The site on this target, a Sen15 domain-containing tRNA-splicing endonuclease subunit from Agaricomycetes, posed a mixed chemical problem. An exposed strand offered backbone hydrogen bonds, while beside it lay aliphatic and aromatic side chains that a binder had to cover without stranding the polar groups around them.

The target sequence was: MFTPATHPSAEILAPLLSKYPATSSSLFQVYNDVRYAQSWTDVQVVDLGERGAVKGKRSDTDEDEPETSYVVPCRISETISFSWIQEAFSALDGPEAVYLGITADDSSVVYYKLSKGIVKPPL

The starting minibinder, 67 residues long, was: SRRRFAIYDEAGERLEMIAERPEEEDPFFRAMSEEDRRRVLELLDRLEREMEEYEERVIRAYRRALQ

Modelled complex:
């Protein structure tokens, strides 16, 4: 008998959920939102060394092959720092932007976008 | 809303971090309880305060280098 509690994403996430139990709920929620609700393509998990993250290609762009987007999950109750954000950029494949996927207890996720820009020389 | 914070890279060029909060009309953000929305904003306010402090250090260091 198949258990109805087994979500299709659990097999893909299992290694990182086991490795990082403190952030497992936020990873689970972000992955499912990105993969199934937002319908991103090429969705994969990434090991940041202290938590799992998600990467994929957004479906809401006009491009035939959109750039890879990265989402770092965190819980609404977490204390996060700017140094932690800088480490996340460093650990990923040099992205121009990272989303912070902030998860609430009711399984909702909201996204905060952090991107790098080139500042014109100051005078 | 969108905010910009000055940073710098290892090559010495000035970079900026551009932060974009969830839009006010975002359906998931609007569907959150008032308590959860407040907690999200508090988390973001704290993070942005840290980025402001980093920006102040960068600007101060840059001005000293021009002396």
């Amino acid at each position: 008998m198949f258990t109805p509690a087994t979500h299709p994403s659990a097999e893909i996430l299992a290694p990182l959920l086991s490795k990082y139990p403190a952030t497992s709920s936020s990873l689970f929620q972000v992955y499912n939102d990105v993969r199934y609700a937002q319908s991103w393509t090429d969705v994969q998990v990434v090991d940041l060394g202290e938590r799992g993250a998600v990467k994929g290609k957004r479906s809401d762009t006009d491009e035939d092959e959109p750039e890879t987007s990265y989402v770092v999950p965190c819980r609404i109750s977490e204390t996060i720092s700017f140094s932690w954000i800088q480490e996340a950029f460093s650990a990923l494949d040099g992205p121009e932007a990272v989303y912070l996927g902030i998860t609430a207890d009711d399984s909702s996720v909201v996204y905060y976008k952090l991107s790098k820009g080139i500042v014109k020389p100051p005078l | 809303s969108r905010r910009r914070f000055a940073i710098y890279d290892e090559a010495g060029e000035r970079l900026e971090m551009i932060a974009e909060r969830p839009e006010e009309e975002d359906p998931f953000f609007r569907a959150m309880s008032e308590e959860d929305r407040r907690r999200v904003l508090e988390l973001l306010d704290r993070l942005e305060r840290e980025m402001e402090e980093y920006e102040e250090r960068v600007i101060r260091a840059y001005r000293r280098a021009l002396q």

All structures and outcomes here were computed, and none was measured. At the start, the binder's second strand paired with the target backbone at Lys113, Ser115 and Gly117, and its second helix lay across target Ile76, Phe82, Ile102 and Tyr112. Each candidate was made from the best design so far, the parent, and compared with it.

The first candidate combined methionine 17 to glutamine with leucine 47 to alanine. On the binder's second strand, Met17 had touched target Phe82, Phe89 and Leu114, while Leu47, on the second helix, met target Ser81, Phe82, Ile85 and Tyr112. With both swaps, the predicted interaction was far weaker than the parent's. The binder could not be placed reliably. Lost hydrophobic cover around Phe82 was a plausible cause, though neither swap could be blamed alone.

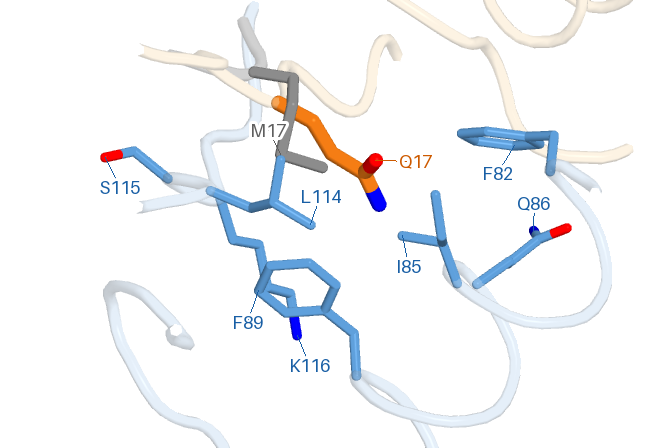
Methionine 17 to glutamine, with the old side chain gray, the new one orange, and target residues including Phe82, Phe89 and Leu114 blue. The close-ups each come from a single predicted structure, whose polar contacts are dashed; the description keeps to bonds found in a majority of the models.

Glutamate 16 to valine altered a strand residue that made a backbone hydrogen bond to target Gly117 and lay against Val119. The swap was predicted to leave binding intact. Valine kept the same contacts, presumably because the pairing depended on the main chain.

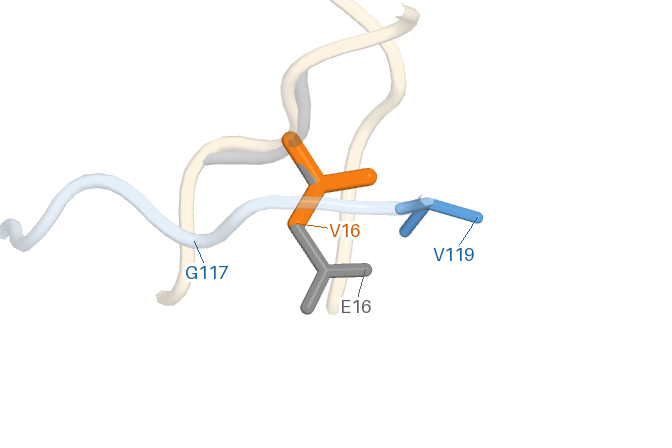
Glutamate 16 to valine, beside target Gly117 and Val119.

Leucine 44 to tyrosine changed a second-helix residue resting on target Ile102 and Tyr112. It strongly disfavored modelled binding. No dependable arrangement emerged, but the ring may have been too large for the space.

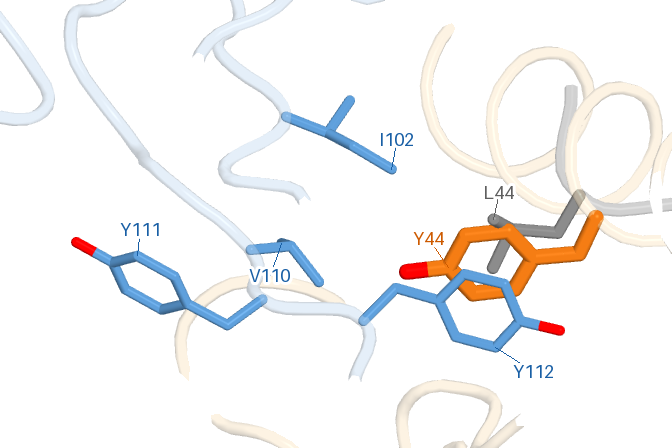
Leucine 44 to tyrosine, near target Ile102, Val110 and Tyr112.

One turn along, glutamate 48 to leucine replaced a side chain that leaned on target Tyr112 and hydrogen-bonded to it. Predicted affinity was far lower. The binder's position became uncertain, and since leucine's side chain cannot make that bond, Tyr112 probably needed a polar partner.

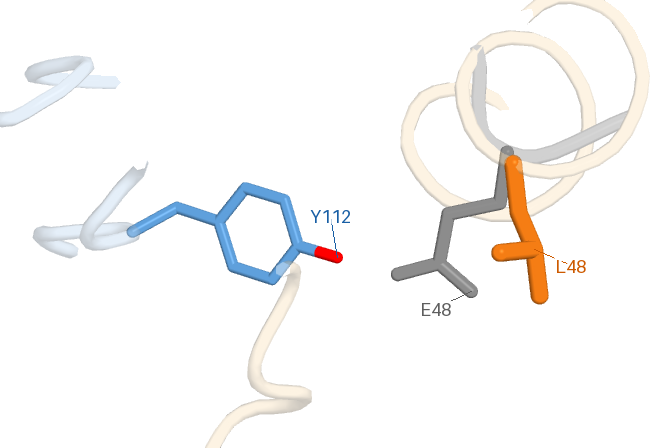
Glutamate 48 to leucine, beside target Tyr112.

Aspartate 36 to tryptophan came together with leucine 47 to tyrosine. Binder Asp36 had touched target Ile76, close to the like charge of Asp106, and Leu47 sat among target Phe82, Ile85 and Tyr112. The computed effect on binding was highly unfavorable. There was no trustworthy complex to inspect, and either added bulk or a buried hydroxyl could have been responsible.

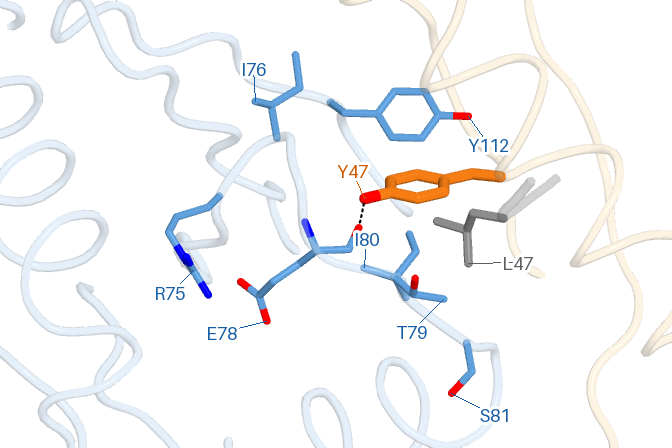
Leucine 47 to tyrosine, with target Ile76, Ile80, Ser81 and Tyr112.

Another candidate paired leucine 44 to isoleucine with leucine 47 to phenylalanine. Both leucines had touched target Tyr112, the first also meeting Ile102 and the second Ser81, Phe82 and Ile85. The pair stabilized the predicted complex, and this became the parent. Ile44 kept leucine's partners, while Phe47 kept its own and also reached target Ile80 and Leu114. Fuller occupation of a hydrophobic hollow seemed the likely reason, although neighboring contacts shifted too and neither swap was tested alone.

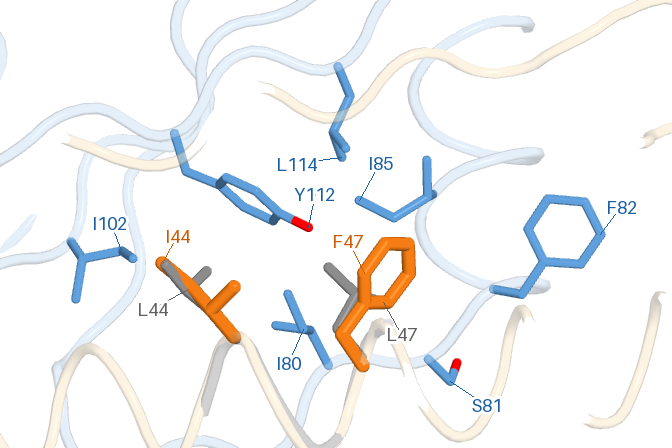
Leucine 47 to phenylalanine and leucine 44 to isoleucine, among target Ile80, Phe82, Ile102, Tyr112 and Leu114.

Arginine 39 to threonine shortened a second-helix residue lying against target Ile76. The modelled interaction matched the parent's. Threonine still reached Ile76, suggesting that neither length nor charge mattered much here.

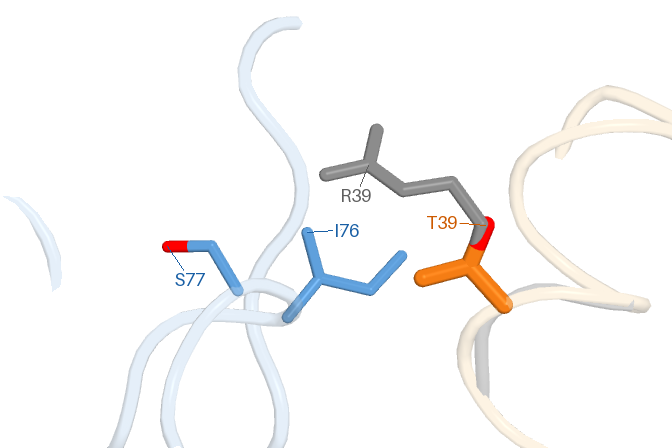
Arginine 39 to threonine, near target Ile76 and Ser77.

In the binder's first strand, isoleucine 7 to tyrosine replaced a residue touching target Phe82 and Lys116. Binding was expected to stay about the same. Tyrosine held on to Phe82 but lost Lys116, and its larger ring apparently added nothing useful.

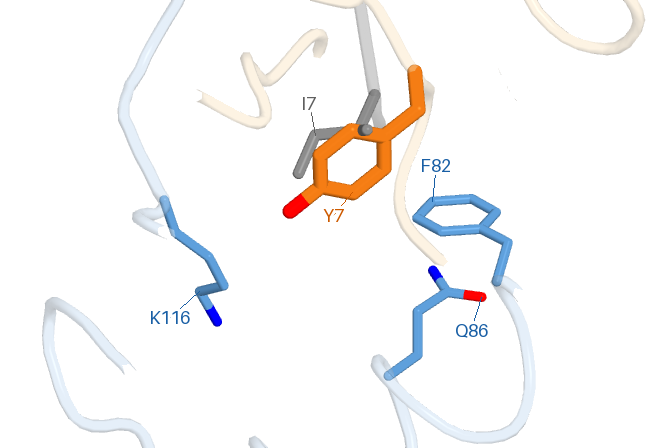
Isoleucine 7 to tyrosine, with target Phe82, Gln86 and Lys116.

Methionine 32 to asparagine changed a loop residue that rested on target Ser108 and Val110. The swap was neutral for predicted binding. Asparagine hydrogen-bonded to the backbone of target Asp106 and made a backbone hydrogen bond to Ser108, so polar contacts may have offset the lost packing.

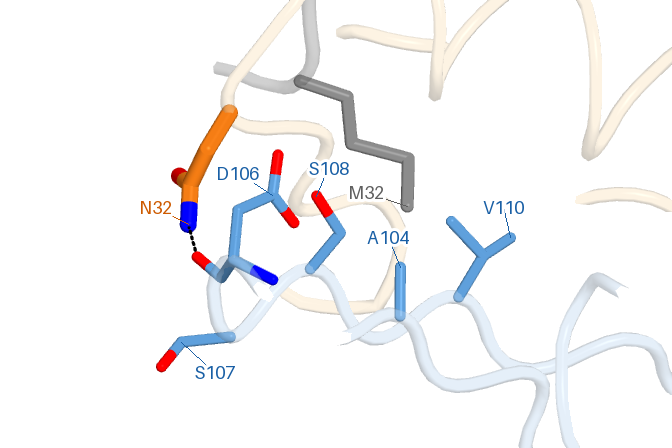
Methionine 32 to asparagine, near target Asp106, Ser108 and Val110.

In the binder's first helix, phenylalanine 28 to arginine replaced a ring that touched target Val110. Computed affinity was higher, and the swap was carried forward. Arginine formed a salt bridge with target Asp33 and lay along Gln38 and Tyr111. A long side chain with a polar tip probably suited this border between aromatic and acidic surface.

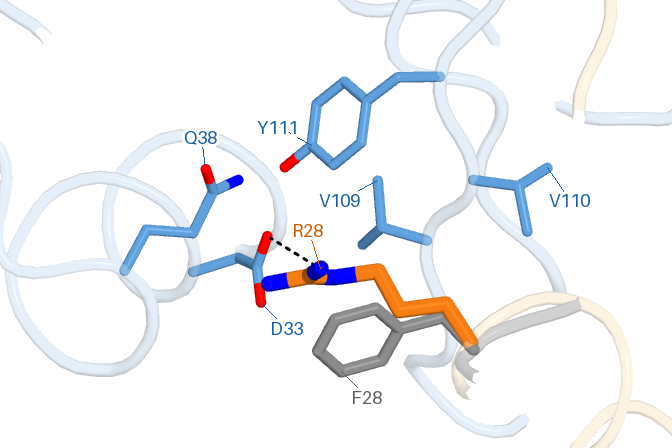
Phenylalanine 28 to arginine, with target Asp33, Gln38, Val110 and Tyr111.

Arginine 14 to tyrosine altered a second-strand residue that lay against target Val119. The predicted effect on binding was favorable, making this the new parent. Tyrosine settled on target Pro121, a common pairing of aromatic and proline rings. Nearby, binder Asp9 gained a salt bridge to target Lys116, and binder Glu10 reached target Phe89 and Ser90, though a few other contacts lapsed. Part of the benefit may therefore have come from reseating the binder's hairpin.

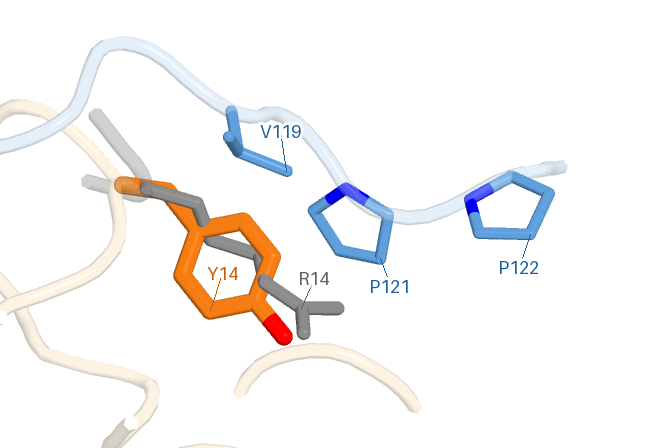
Arginine 14 to tyrosine, beside target Val119, Pro121 and Pro122.

Tyrosine 8 to proline was combined with isoleucine 44 to alanine. Binder Tyr8 had made a backbone hydrogen bond to target Gln86, and Ile44 had touched target Ile102 and Tyr112. Together the swaps greatly destabilized the modelled complex. Proline made no lasting contact, alanine kept only Tyr112, and the recently gained contacts of binder Asp9 and Glu10 disappeared. Proline, lacking an amide hydrogen, may have disturbed the strand, while alanine may have left a gap, but their shares could not be separated.

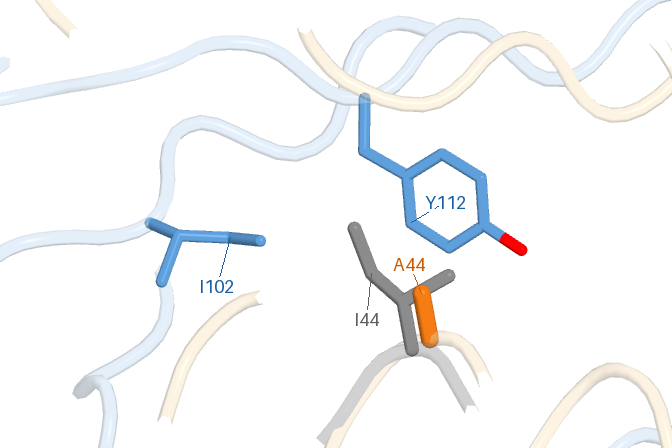
Isoleucine 44 to alanine, with target Ile102 and Tyr112.

Glutamate 50 to tyrosine replaced a second-helix residue that touched target Ser81 and hydrogen-bonded to the backbone of Phe82. The predicted interaction was about as strong as the parent's. Tyrosine lay against Phe82 instead, perhaps trading the hydrogen bond for comparable packing.

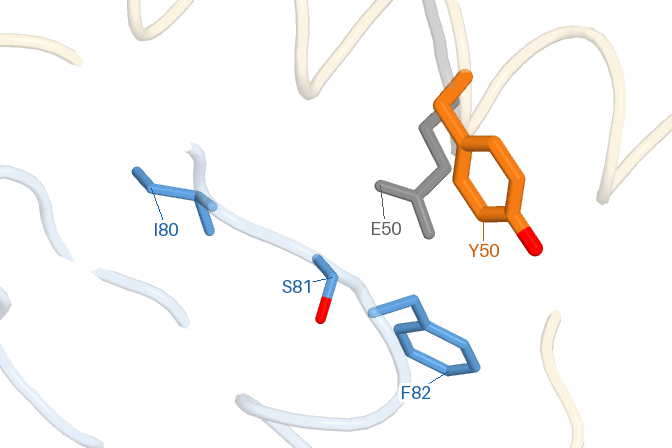
Glutamate 50 to tyrosine, near target Ile80, Ser81 and Phe82.

Glutamate 50 to proline changed that same neighbor of target Ser81 and Phe82. It sharply lowered computed binding. Proline had no consistent contact with the target, and distant contacts from binder Tyr8, Asp9 and Glu10 were lost. Since tyrosine had been tolerated, a distorted helix was a likelier cause than the missing carboxylate.

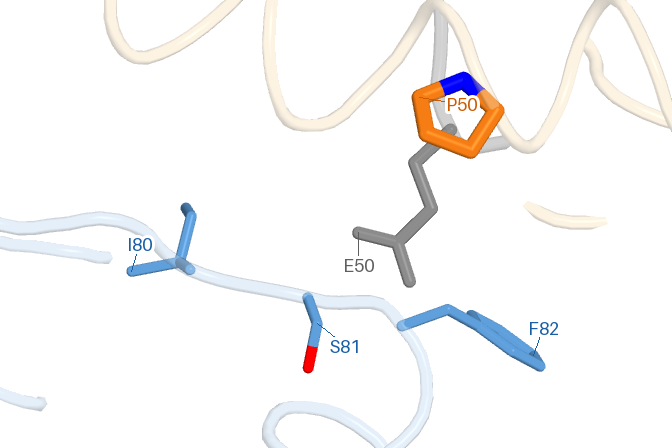
Glutamate 50 to proline, near target Ile80, Ser81 and Phe82.

Arginine 39 to lysine revisited the contact with target Ile76. This was neutral for modelled binding. Lysine touched Ile76 as arginine and threonine had, consistent with an undemanding position.

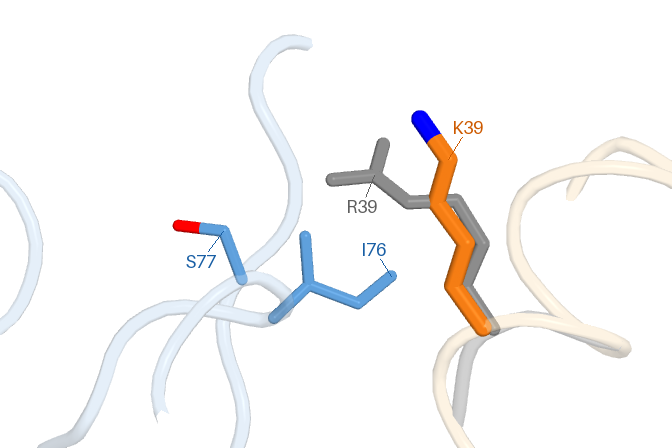
Arginine 39 to lysine, beside target Ile76 and Ser77.

Isoleucine 44 to glutamate put a charge where the parent touched target Ile102 and Tyr112. Predicted affinity was similar. Glutamate kept Tyr112 and lost Ile102, and the contacts did not explain why this cost so little. Set beside the tyrosine result, it suggested that bulk mattered more here than polarity.

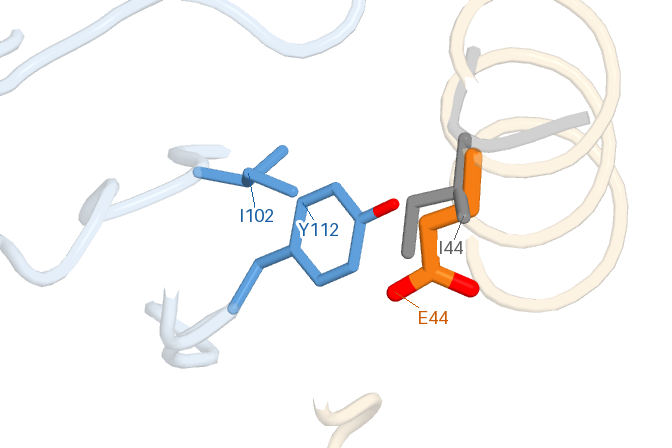
Isoleucine 44 to glutamate, with target Ile102 and Tyr112.

Tyrosine 14 to glycine removed the ring resting on target Pro121. The computed effect on binding was unfavorable. Glycine made a main-chain hydrogen bond with target Val119, but Pro121 was no longer touched from this position, and binder Tyr8, Asp9 and Glu10 lost contacts. Lost packing and greater flexibility probably loosened the hairpin.

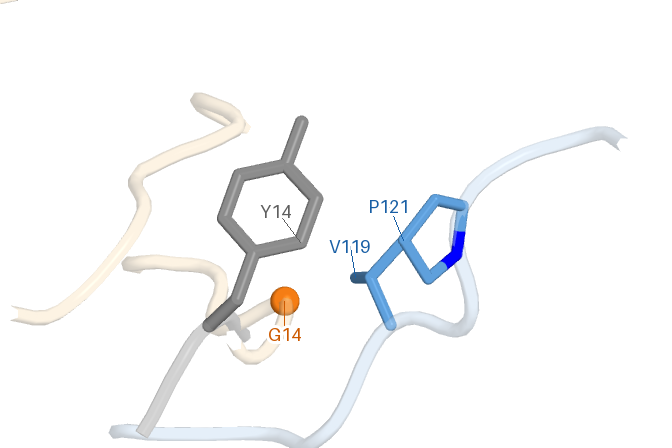
Tyrosine 14 to glycine, beside target Val119 and Pro121.

Arginine 28 to tyrosine replaced the salt-bridge partner of target Asp33, which also touched Gln38 and Tyr111. The predicted stability of the complex was essentially unchanged. Tyrosine hydrogen-bonded to Asp33 and lay against target Val109, Val110 and Tyr111. What phenylalanine had lacked was therefore more likely a hydrogen-bond donor than a positive charge.

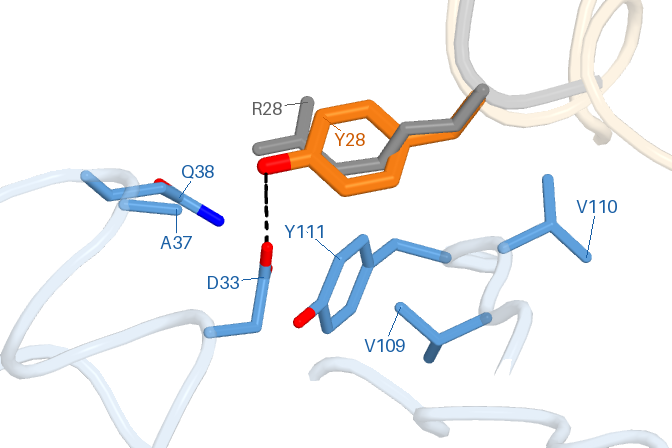
Arginine 28 to tyrosine, with target Asp33, Val109, Val110 and Tyr111.

The best design overall carried leucine 44 to isoleucine, leucine 47 to phenylalanine, phenylalanine 28 to arginine and arginine 14 to tyrosine. Its interface was modelled with confidence, and its predicted binding was far better than that of the start.

Its sequence was: SRRRFAIYDEAGEYLEMIAERPEEEDPRFRAMSEEDRRRVLELIDRFEREMEEYEERVIRAYRRALQ

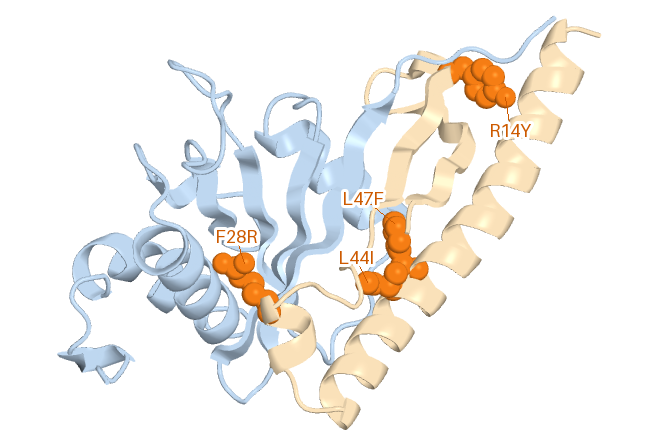
The whole final complex, with the target pale blue, the binder pale orange and the side chains that differ from the start as orange spheres.

The predictions favored a binder that paired a strand with target Lys113, Ser115 and Gly117 and covered the surface around Phe82, Tyr112 and Leu114 with hydrophobic side chains, here Met17 and Phe47, the latter tested only alongside Ile44. Around that core, they favored glutamate at binder position 48 to hydrogen-bond with target Tyr112, a long hydrogen-bond donor at 28 for target Asp33, and an aromatic ring at 14 against target Pro121. Binder positions 7, 16, 32 and 39 tolerated the swaps tried. The predictions argued against tyrosine at 44, leucine at 48, glycine at 14 and proline at 50. On the weaker evidence of paired swaps, they also discouraged proline in the first strand, stripping hydrophobic bulk from 17 and 47, and combining tryptophan at 36 with tyrosine at 47.